The target is an ERCC4 domain-containing protein from a Cytophagia bacterium.

Target sequence: MENLHKTYHDKSGQLELSVFLKPDYLIVSYKDLSSILPEDYLEFNTQVGNEMFENKIGRLLLDISKMQGFGLSLRAAGVNNLDRLMIQRAPFFVLAIIKGPNLFENLATQTALKMALPLSKKFLAGEMFDSNEVGRKKALDWLLGFPVPSEFK

Starting minibinder, 68 residues: SNFSRPVREAMVQAAFLVVLAALREGIPVSDSEAIELVFSVYEEHGGRISVPDATREAMRRLRERRAQ

Folding the sequences together gives this model.
């Protein structure tokens, strides 16, 4: 069974993208972001948006379970450009997030998610899930099963 | 700093909003400076200040620092 279509990573290897087809979804994984420059982060997000556009994919699983060093400034750069780089490139946007190990990082992620949701009508939903096996299954099931209104098709 | 979880969540939210506003205004700020400013504002109000008001005050202090 082969769902994996393509992989991409930034030059540091700390940001990884996996493109899955049938069913169509993306996995993005963050690791150590402490030395990632804003321009490199935004370049990676551009590649995610390219894959969403080229393959007509709107379902994204963001895995931050191994993440560290994702500071407020890099998060702000991401939120400030999310609509342009990804959401407007996708047919719709549904985001599942696998929680990280750090409580404050998870609070910052939840805050960024709450602020991003009302920015675009195409941002249909976002939710955070535990990083254990049960939580990962729930995240993928929720992501793939999320109903998309006909006007976004 | 013994603030309740809801107050700590508000502080994280305000710090993020400061960084976002500063980015949009072209004002340099580090994560630690944004957190410091917001923390000071919440401490001075005993944790009893809204996120918008705390953000506004922290941004006022940031702009003042940069004007000197």
């Amino acid at each position: 069974m082969e769902n994996l279509h393509k992989t991409y990573h930034d030059k540091s290897g700390q940001l990884e993208l996996s493109v899955f087809l049938k069913p169509d979804y993306l996995i993005v994984s963050y690791k150590d972001l402490s030395s990632i420059l804003p321009e490199d982060y935004l370049e990676f997000n551009t590649q995610v948006g390219n894959e969403m556009f080229e393959n007509k994919i709107g379902r994204l699983l963001l895995d931050i379970s191994k993440m560290q060093g994702f500071g407020l400034s890099l998060r702000a750069a991401g939120v400030n450009n999310l609509d342009r780089l990804m959401i407007q490139r996708a047919p719709f946007f549904v985001l599942a997030i696998i929680k990280g190990p750090n409580l404050f990082e998870n609070l910052a992620t939840q805050t960024a998610l709450k602020m991003a949701l009302p920015l675009s009508k195409k941002f249909l939903a976002g939710e955070m899930f535990d990083s254990n096996e049960v939580g990962r299954k729930k995240a993928l099931d929720w992501l793939l099963g999320f109903p998309v209104p006909s006007e976004f098709k | 700093s013994n603030f309740s979880r809801p107050v700590r969540e508000a502080m994280v939210q305000a710090a993020f909003l400061v960084v976002l506003a500063a980015l949009r205004e072209g004002i340099p700020v580090s994560d630690s400076e944004a957190i410091e400013l917001v923390f000071s504002v919440y401490e001075e109000h005993g944790g009893r200040i809204s996120v918008p008001d705390a953000t506004r005050e922290a941004m006022r202090r940031l702009r003042e620092r940069r004007a000197q």

The site comprises two helical stretches of the target, L72 to N80 and L103 to L119, plus the loop residues F70 and G71. It is largely hydrophobic, with polar groups at S73, R75, N80, E105 and T111. Below, residues numbered 70 or higher belong to the target, and lower numbers to the binder. The binder lays its first helix across the site and adds D31 and I35 from its second. All structures here are computed rather than measured, so every effect on binding is a prediction.

The first mutant combines L23T and R24V, and predicted affinity decreases relative to the starting design, which remains the baseline. On the first helix, L23 rests against the target's A76 and A77, while R24 hydrogen-bonds to N80. The mutant cannot be placed reliably, but threonine offers less nonpolar surface and a valine side chain cannot hydrogen-bond, so either swap could contribute.

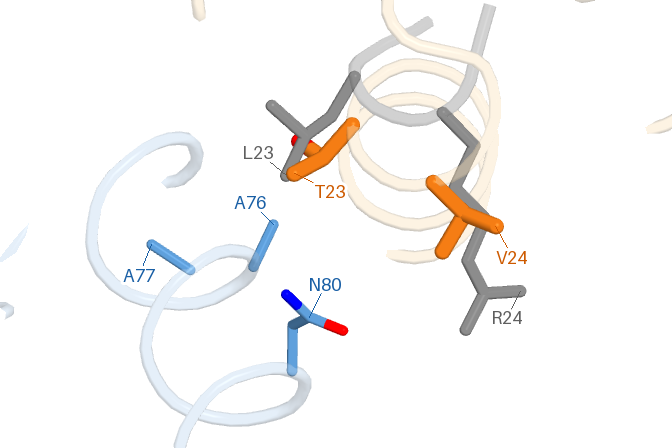
L23T and R24V beside A76, A77 and N80, with old side chains in gray, new ones in orange and target residues in blue. The close-ups each come from a single predicted structure, whose polar contacts are dashed; the discussion ignores those that don't recur across predictions.

With R24L and D31E, the modelled interface deteriorates sharply, leaving no dependable pose. Leucine gives up the side-chain bond to N80. D31 sits against G71 and L72 and hydrogen-bonds to the backbone of L72 and S73, as well as to the S73 side chain. Aspartate is well suited to capping the start of a helix, and the longer glutamate may overshoot.

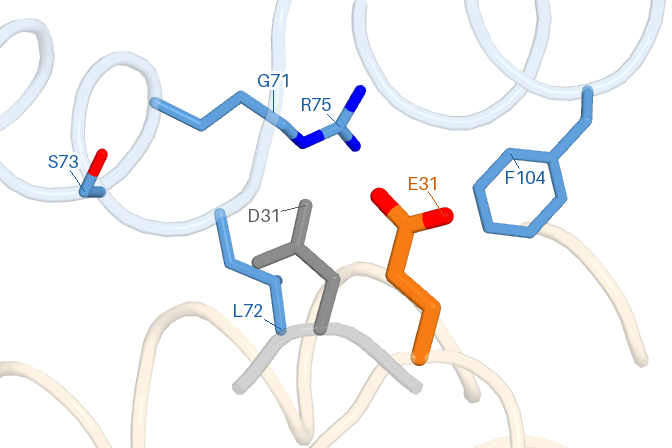
D31E with the target's G71, L72, S73, R75 and F104.

Pairing L23F with D31L is predicted to diminish binding greatly. Leucine is close to aspartate in size but cannot reproduce its hydrogen bonds, and phenylalanine may be too bulky against A76 and A77. Both ideas are inferences, since the mutant's position is uncertain.

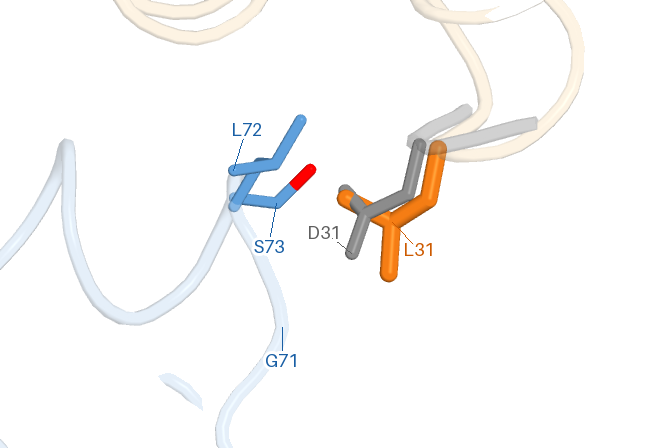
D31L laid onto the baseline pose, near the target's G71, L72 and S73.

Q13M and F16Y come next, and predicted affinity decreases. Q13 lies against T111, while F16 occupies the middle of the site among L72, R75, A76, V79, T111, A112 and M115. No trustworthy complex emerges. Burying a tyrosine hydroxyl there could be costly, as could removing the polar amide beside T111.

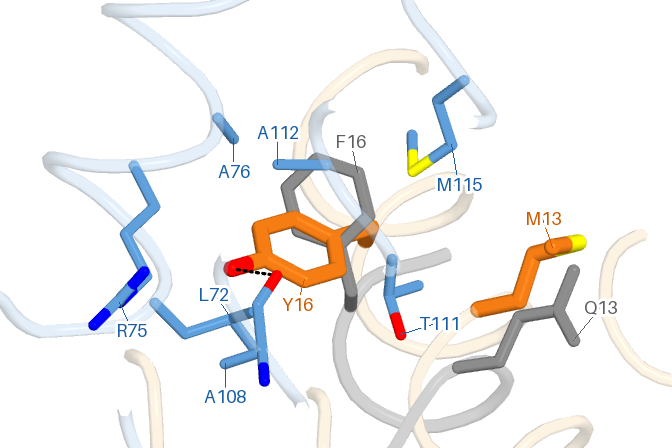
F16Y and Q13M among the target's L72, R75, A76, V79, T111 and M115.

The mutant carrying R5K and D31E shows a large decrease in predicted affinity and has no settled pose. R5 only grazes L103, and lysine keeps its charge. Suspicion therefore falls on D31E and the hydrogen bonds it may disturb, although that swap is not tested alone.

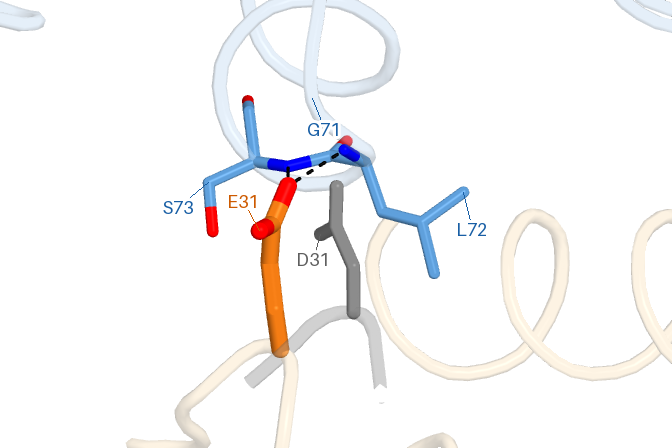
D31E next to the target's G71, L72 and S73.

E9M alone is predicted to diminish binding. E9, early in the first helix, leans on the target's L107. Methionine would seem a reasonable neighbor for leucine, but the mutant has no reliable placement, and the contacts do not explain the loss.

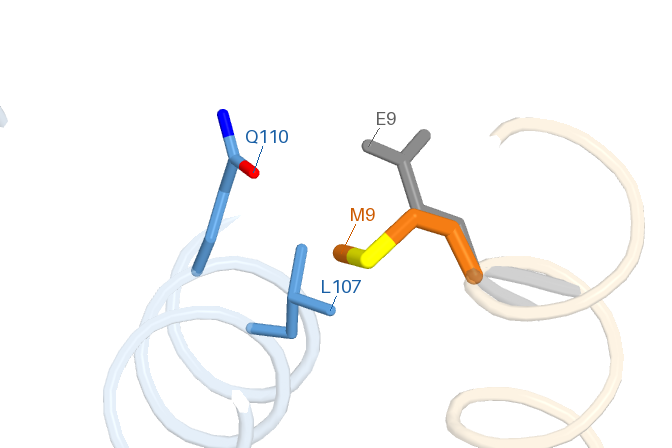
E9M overlaid on the baseline pose, with the target's L107 and Q110.

After I27V and I35T, the modelled interface deteriorates and the pose becomes uncertain. I27 is a loop residue with no lasting target contact, whereas I35 helps cover L72. A smaller, polar threonine probably covers that leucine less well, though the loop swap may also matter.

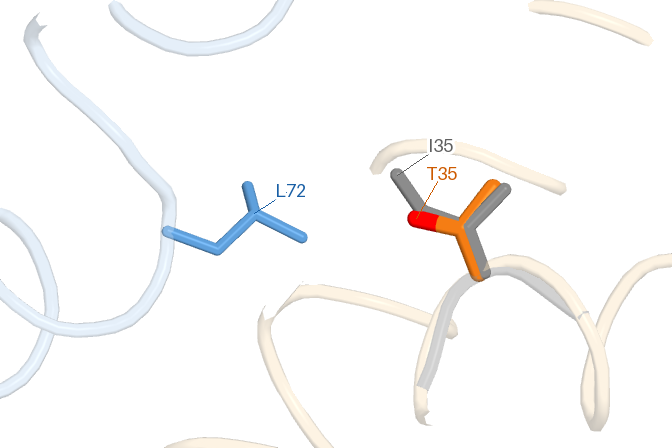
I35T superimposed on the baseline pose beside the target's L72.

With A15S, the modelled interface improves, and this mutant becomes the baseline. Position 15, on the first helix, only brushes L72 as either alanine or serine. The swap adds a hydroxyl with little extra bulk, but its direct contact gives no reason for the gain.

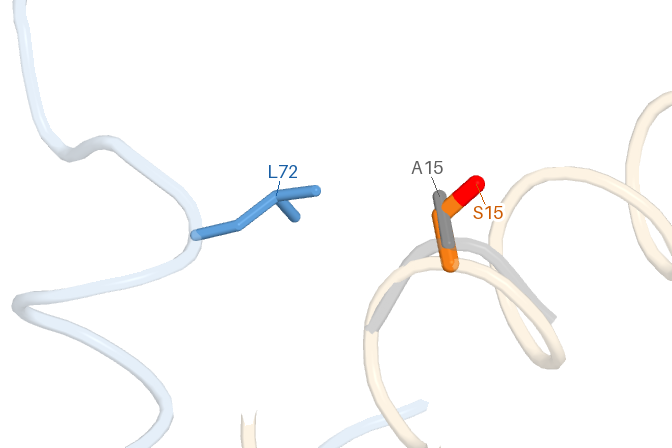
A15S beside the target's L72.

Combining S15A with P52A decreases predicted affinity, so S15 stays. The restored alanine still skims L72, and position 52, in the third helix, makes no consistent target contact in either form. Elsewhere, the binder's V12 loses its packing against A108. This fits a preference for serine at 15, though P52A could share the responsibility.

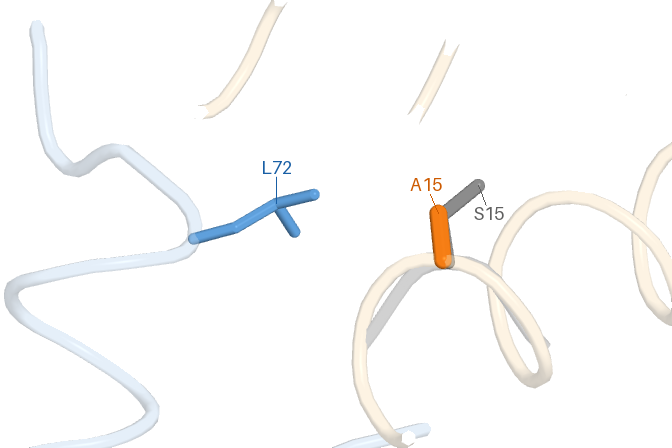
S15A with the target's L72.

Q13R with L17I is predicted to diminish binding severely. In the baseline, these first-helix residues meet T111 and M115 respectively, and the mutant cannot be positioned with confidence. Arginine brings length and charge to a mostly nonpolar patch, while isoleucine branches near the backbone and may reach M115 less well.

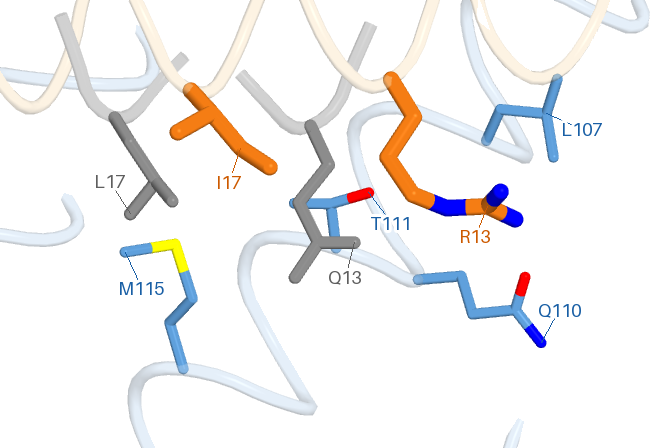
Q13R and L17I facing the target's L107, Q110, T111 and M115.

On this baseline, L20M produces a steep decrease in predicted affinity. L20 fits against A76 and N80, and no credible pose shows where methionine would go. Trading a compact, branched side chain for a longer, flexible one may unsettle the packing in this particular sequence.

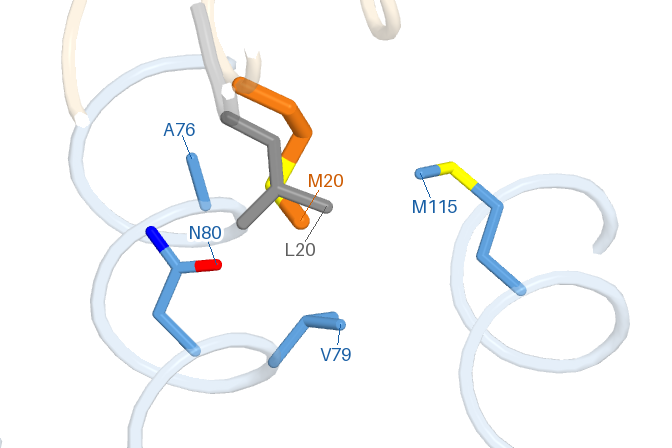
L20M near the target's A76, V79, N80 and M115.

When F16I and V29Y are made together, the modelled interface deteriorates greatly, with no well-defined arrangement. F16 bridges both target helices, from R75, A76 and V79 to T111, A112 and M115, and isoleucine probably cannot fill the same space. V29 is a loop residue at the fringe of S73, where a large ring could also interfere.

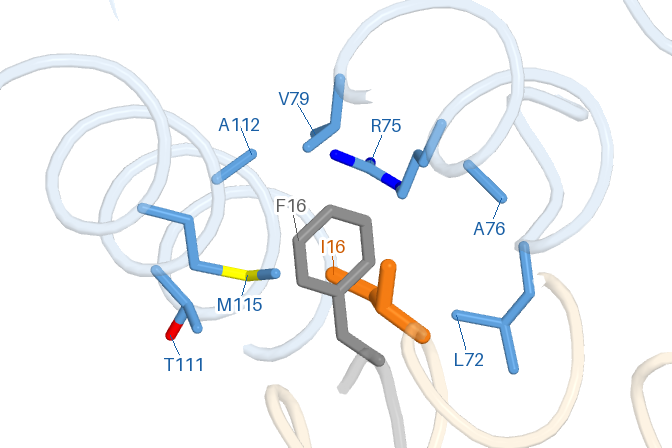
F16I surrounded by the target's L72, R75, A76, V79, T111, A112 and M115.

The pair E9M and V12Y is predicted to boost binding greatly, and both swaps enter the baseline. Where E9 met only L107, M9 reaches L103, F104 and L107. Y12 keeps valine's contact with A108 and adds L72 and F104. Around them, R8 now lies against F104, Q13 hydrogen-bonds to T111 and L20 reaches V79, while F16 loses V79 and M115.

Fuller coverage of the hydrophobic patch around F104 is a plausible cause. Because E9M alone was unfavorable in the starting design, any benefit from methionine seems to depend on its surroundings, perhaps Y12 or S15.

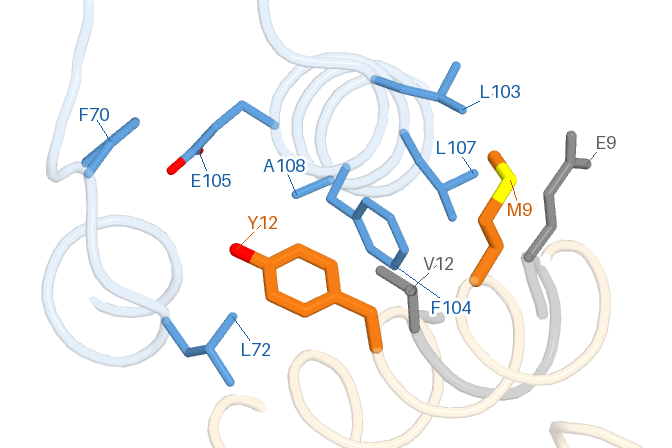
V12Y and E9M with the target's L72, L103, F104, L107 and A108.

S15I sharply decreases predicted affinity. Serine makes only glancing contact with L72, and the isoleucine mutant yields no convincing complex. With serine favored over both alanine and isoleucine, this position appears to suit a small polar group and may lack room for a branched one.

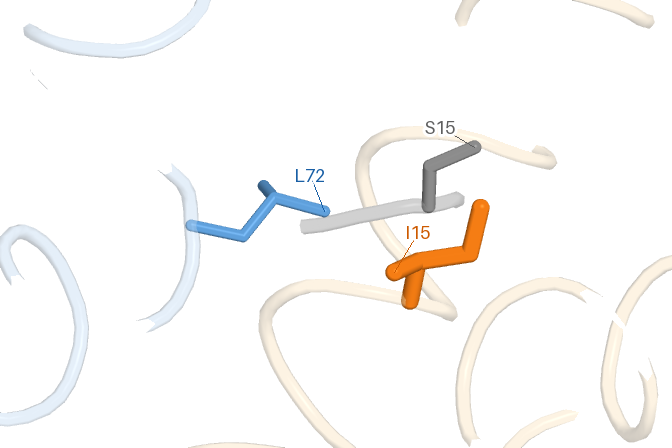
S15I next to the target's L72.

With R8K and L23M, the modelled interface deteriorates. K8 touches F104 just as arginine did, and M23 retains leucine's partners A76, A77 and N80. The unchanged contacts leave the result unexplained, and neither swap can be singled out.

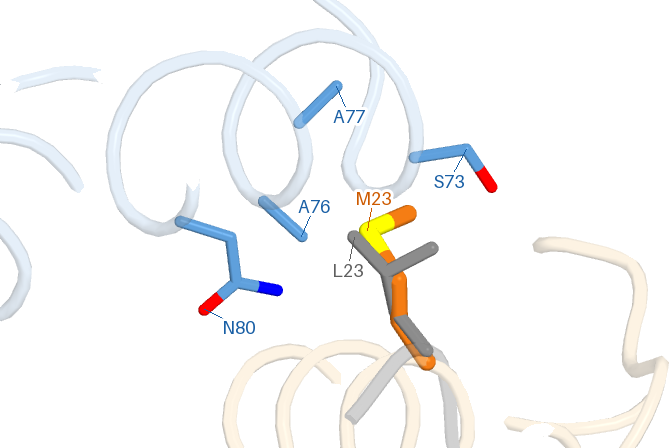
L23M against the target's S73, A76, A77 and N80.

F16K plus R24Y is predicted to diminish binding heavily. The baseline F16 nestles among R75, A76, T111 and A112, and R24 hydrogen-bonds to N80. The mutant's pose is unresolved, but lysine would put a positive charge in a largely nonpolar hollow beside R75, and tyrosine may not preserve the bond to N80.

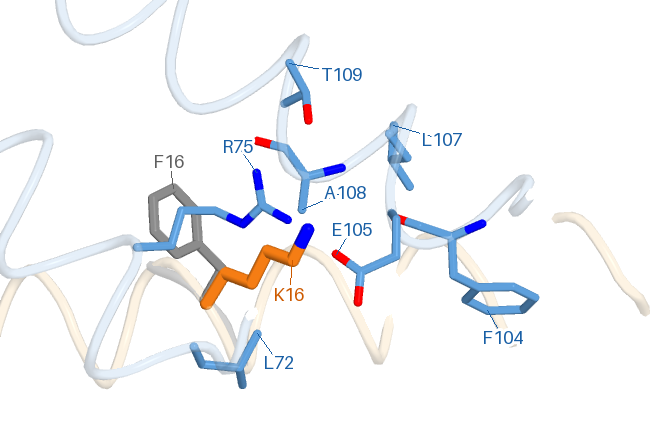
F16K placed on the baseline pose, with target residues including L72, R75, F104, E105 and A108.

L20M is tried again, now with F39D, and predicted affinity increases, making this the baseline. M20 keeps leucine's contacts with A76 and V79 and extends to M115, while R24 loses its bond to N80. Position 39, on the second helix, has no persistent target contact before or after.

L20M was strongly unfavorable earlier, when F16 still touched M115, so methionine may now use space that has since opened. An indirect effect of F39D is also possible.

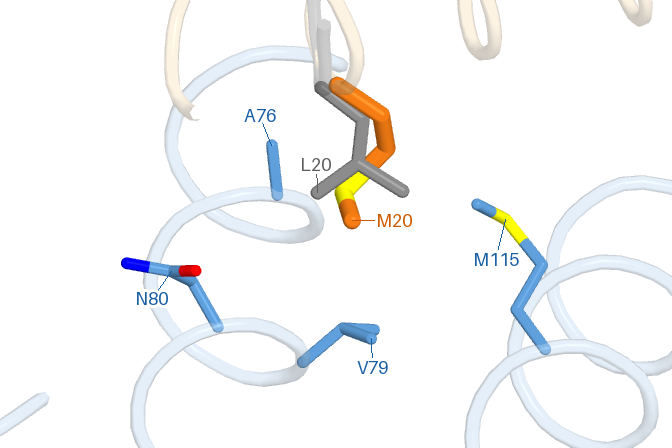
L20M among the target's A76, V79, N80 and M115.

The reversions M9E and M20L bring a large decrease in predicted affinity. E9 holds F104 and L107 but gives up L103, and R8 comes away from F104. L20 keeps A76 and V79 but exchanges M115 for A116. New contacts of F16 with V79, L17 with T111 and V19 with A76 do not compensate, which suggests that the reach of one or both methionines matters here.

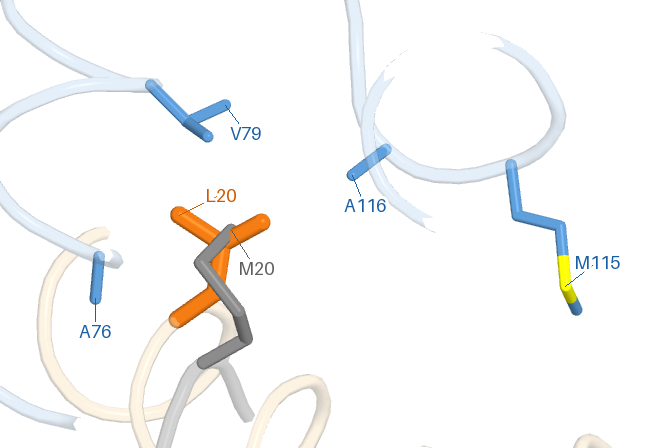
M20L with the target's A76, V79, M115 and A116.

With F16L and D31G, the modelled interface deteriorates badly, and no secure pose remains. Leucine supplies less surface than the ring lying between R75, A76, T111 and A112. Glycine removes the carboxylate that bonds to L72 and S73, and may also loosen the binder's second helix.

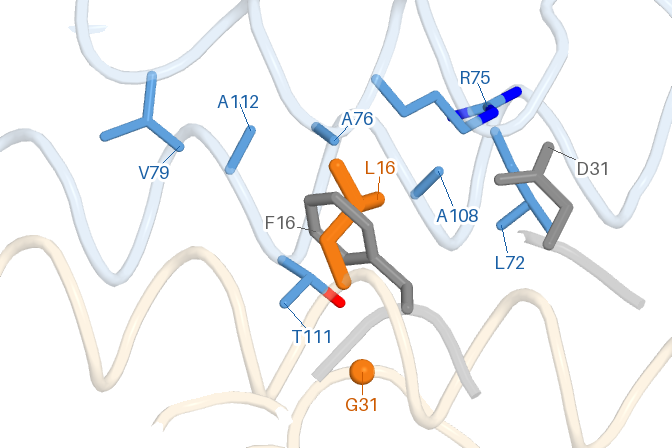
F16L and D31G with the target's L72, R75, A76, V79, A108, T111 and A112.

The best design overall carries E9M, V12Y, A15S, L20M and F39D. Its predicted affinity is far above that of the starting design, and its interface is modelled with confidence.

Final sequence: SNFSRPVRMAMYQASFLVVMAALREGIPVSDSEAIELVDSVYEEHGGRISVPDATREAMRRLRERRAQ

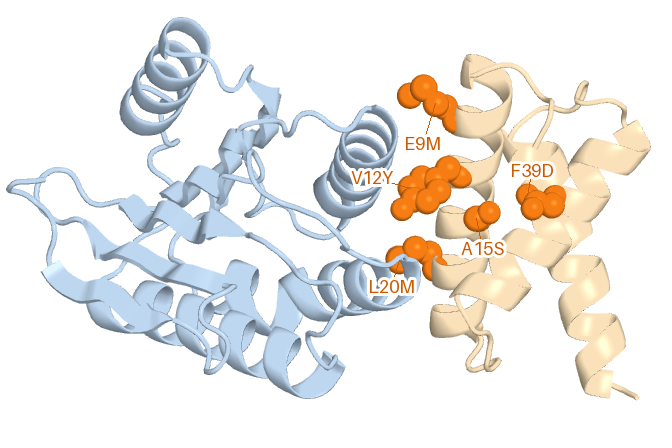
The whole final complex, with the target in pale blue, the binder in pale orange and side chains that differ from the start as orange spheres.

The predictions favor a binder helix that covers both target helices with well-fitted hydrophobic side chains. At the center is F16, against R75, A76, T111 and A112. Toward one end, M9 and Y12 together cover L103, F104, L107 and L72, flanked by R5 and R8. Toward the other, L17 meets M115, V19 meets L72 and S73, and L23 meets A76 and N80. M20 spans A76, V79 and M115, but is favored only in the sequence that also carries M9, Y12 and D39. The preferred polar residues are D31, bonded to L72 and S73 with I35 packing alongside, Q13, bonded to T111, and a small serine at 15. The bond from R24 to N80 appears dispensable.

The predictions argue against branched bulk at 15 and against replacing F16 or D31. Every mutant that alters either residue fares worse, although each also carries a second swap. They also caution against adding methionine at 9 or 20 in isolation, since each is favored here only in combination with other swaps.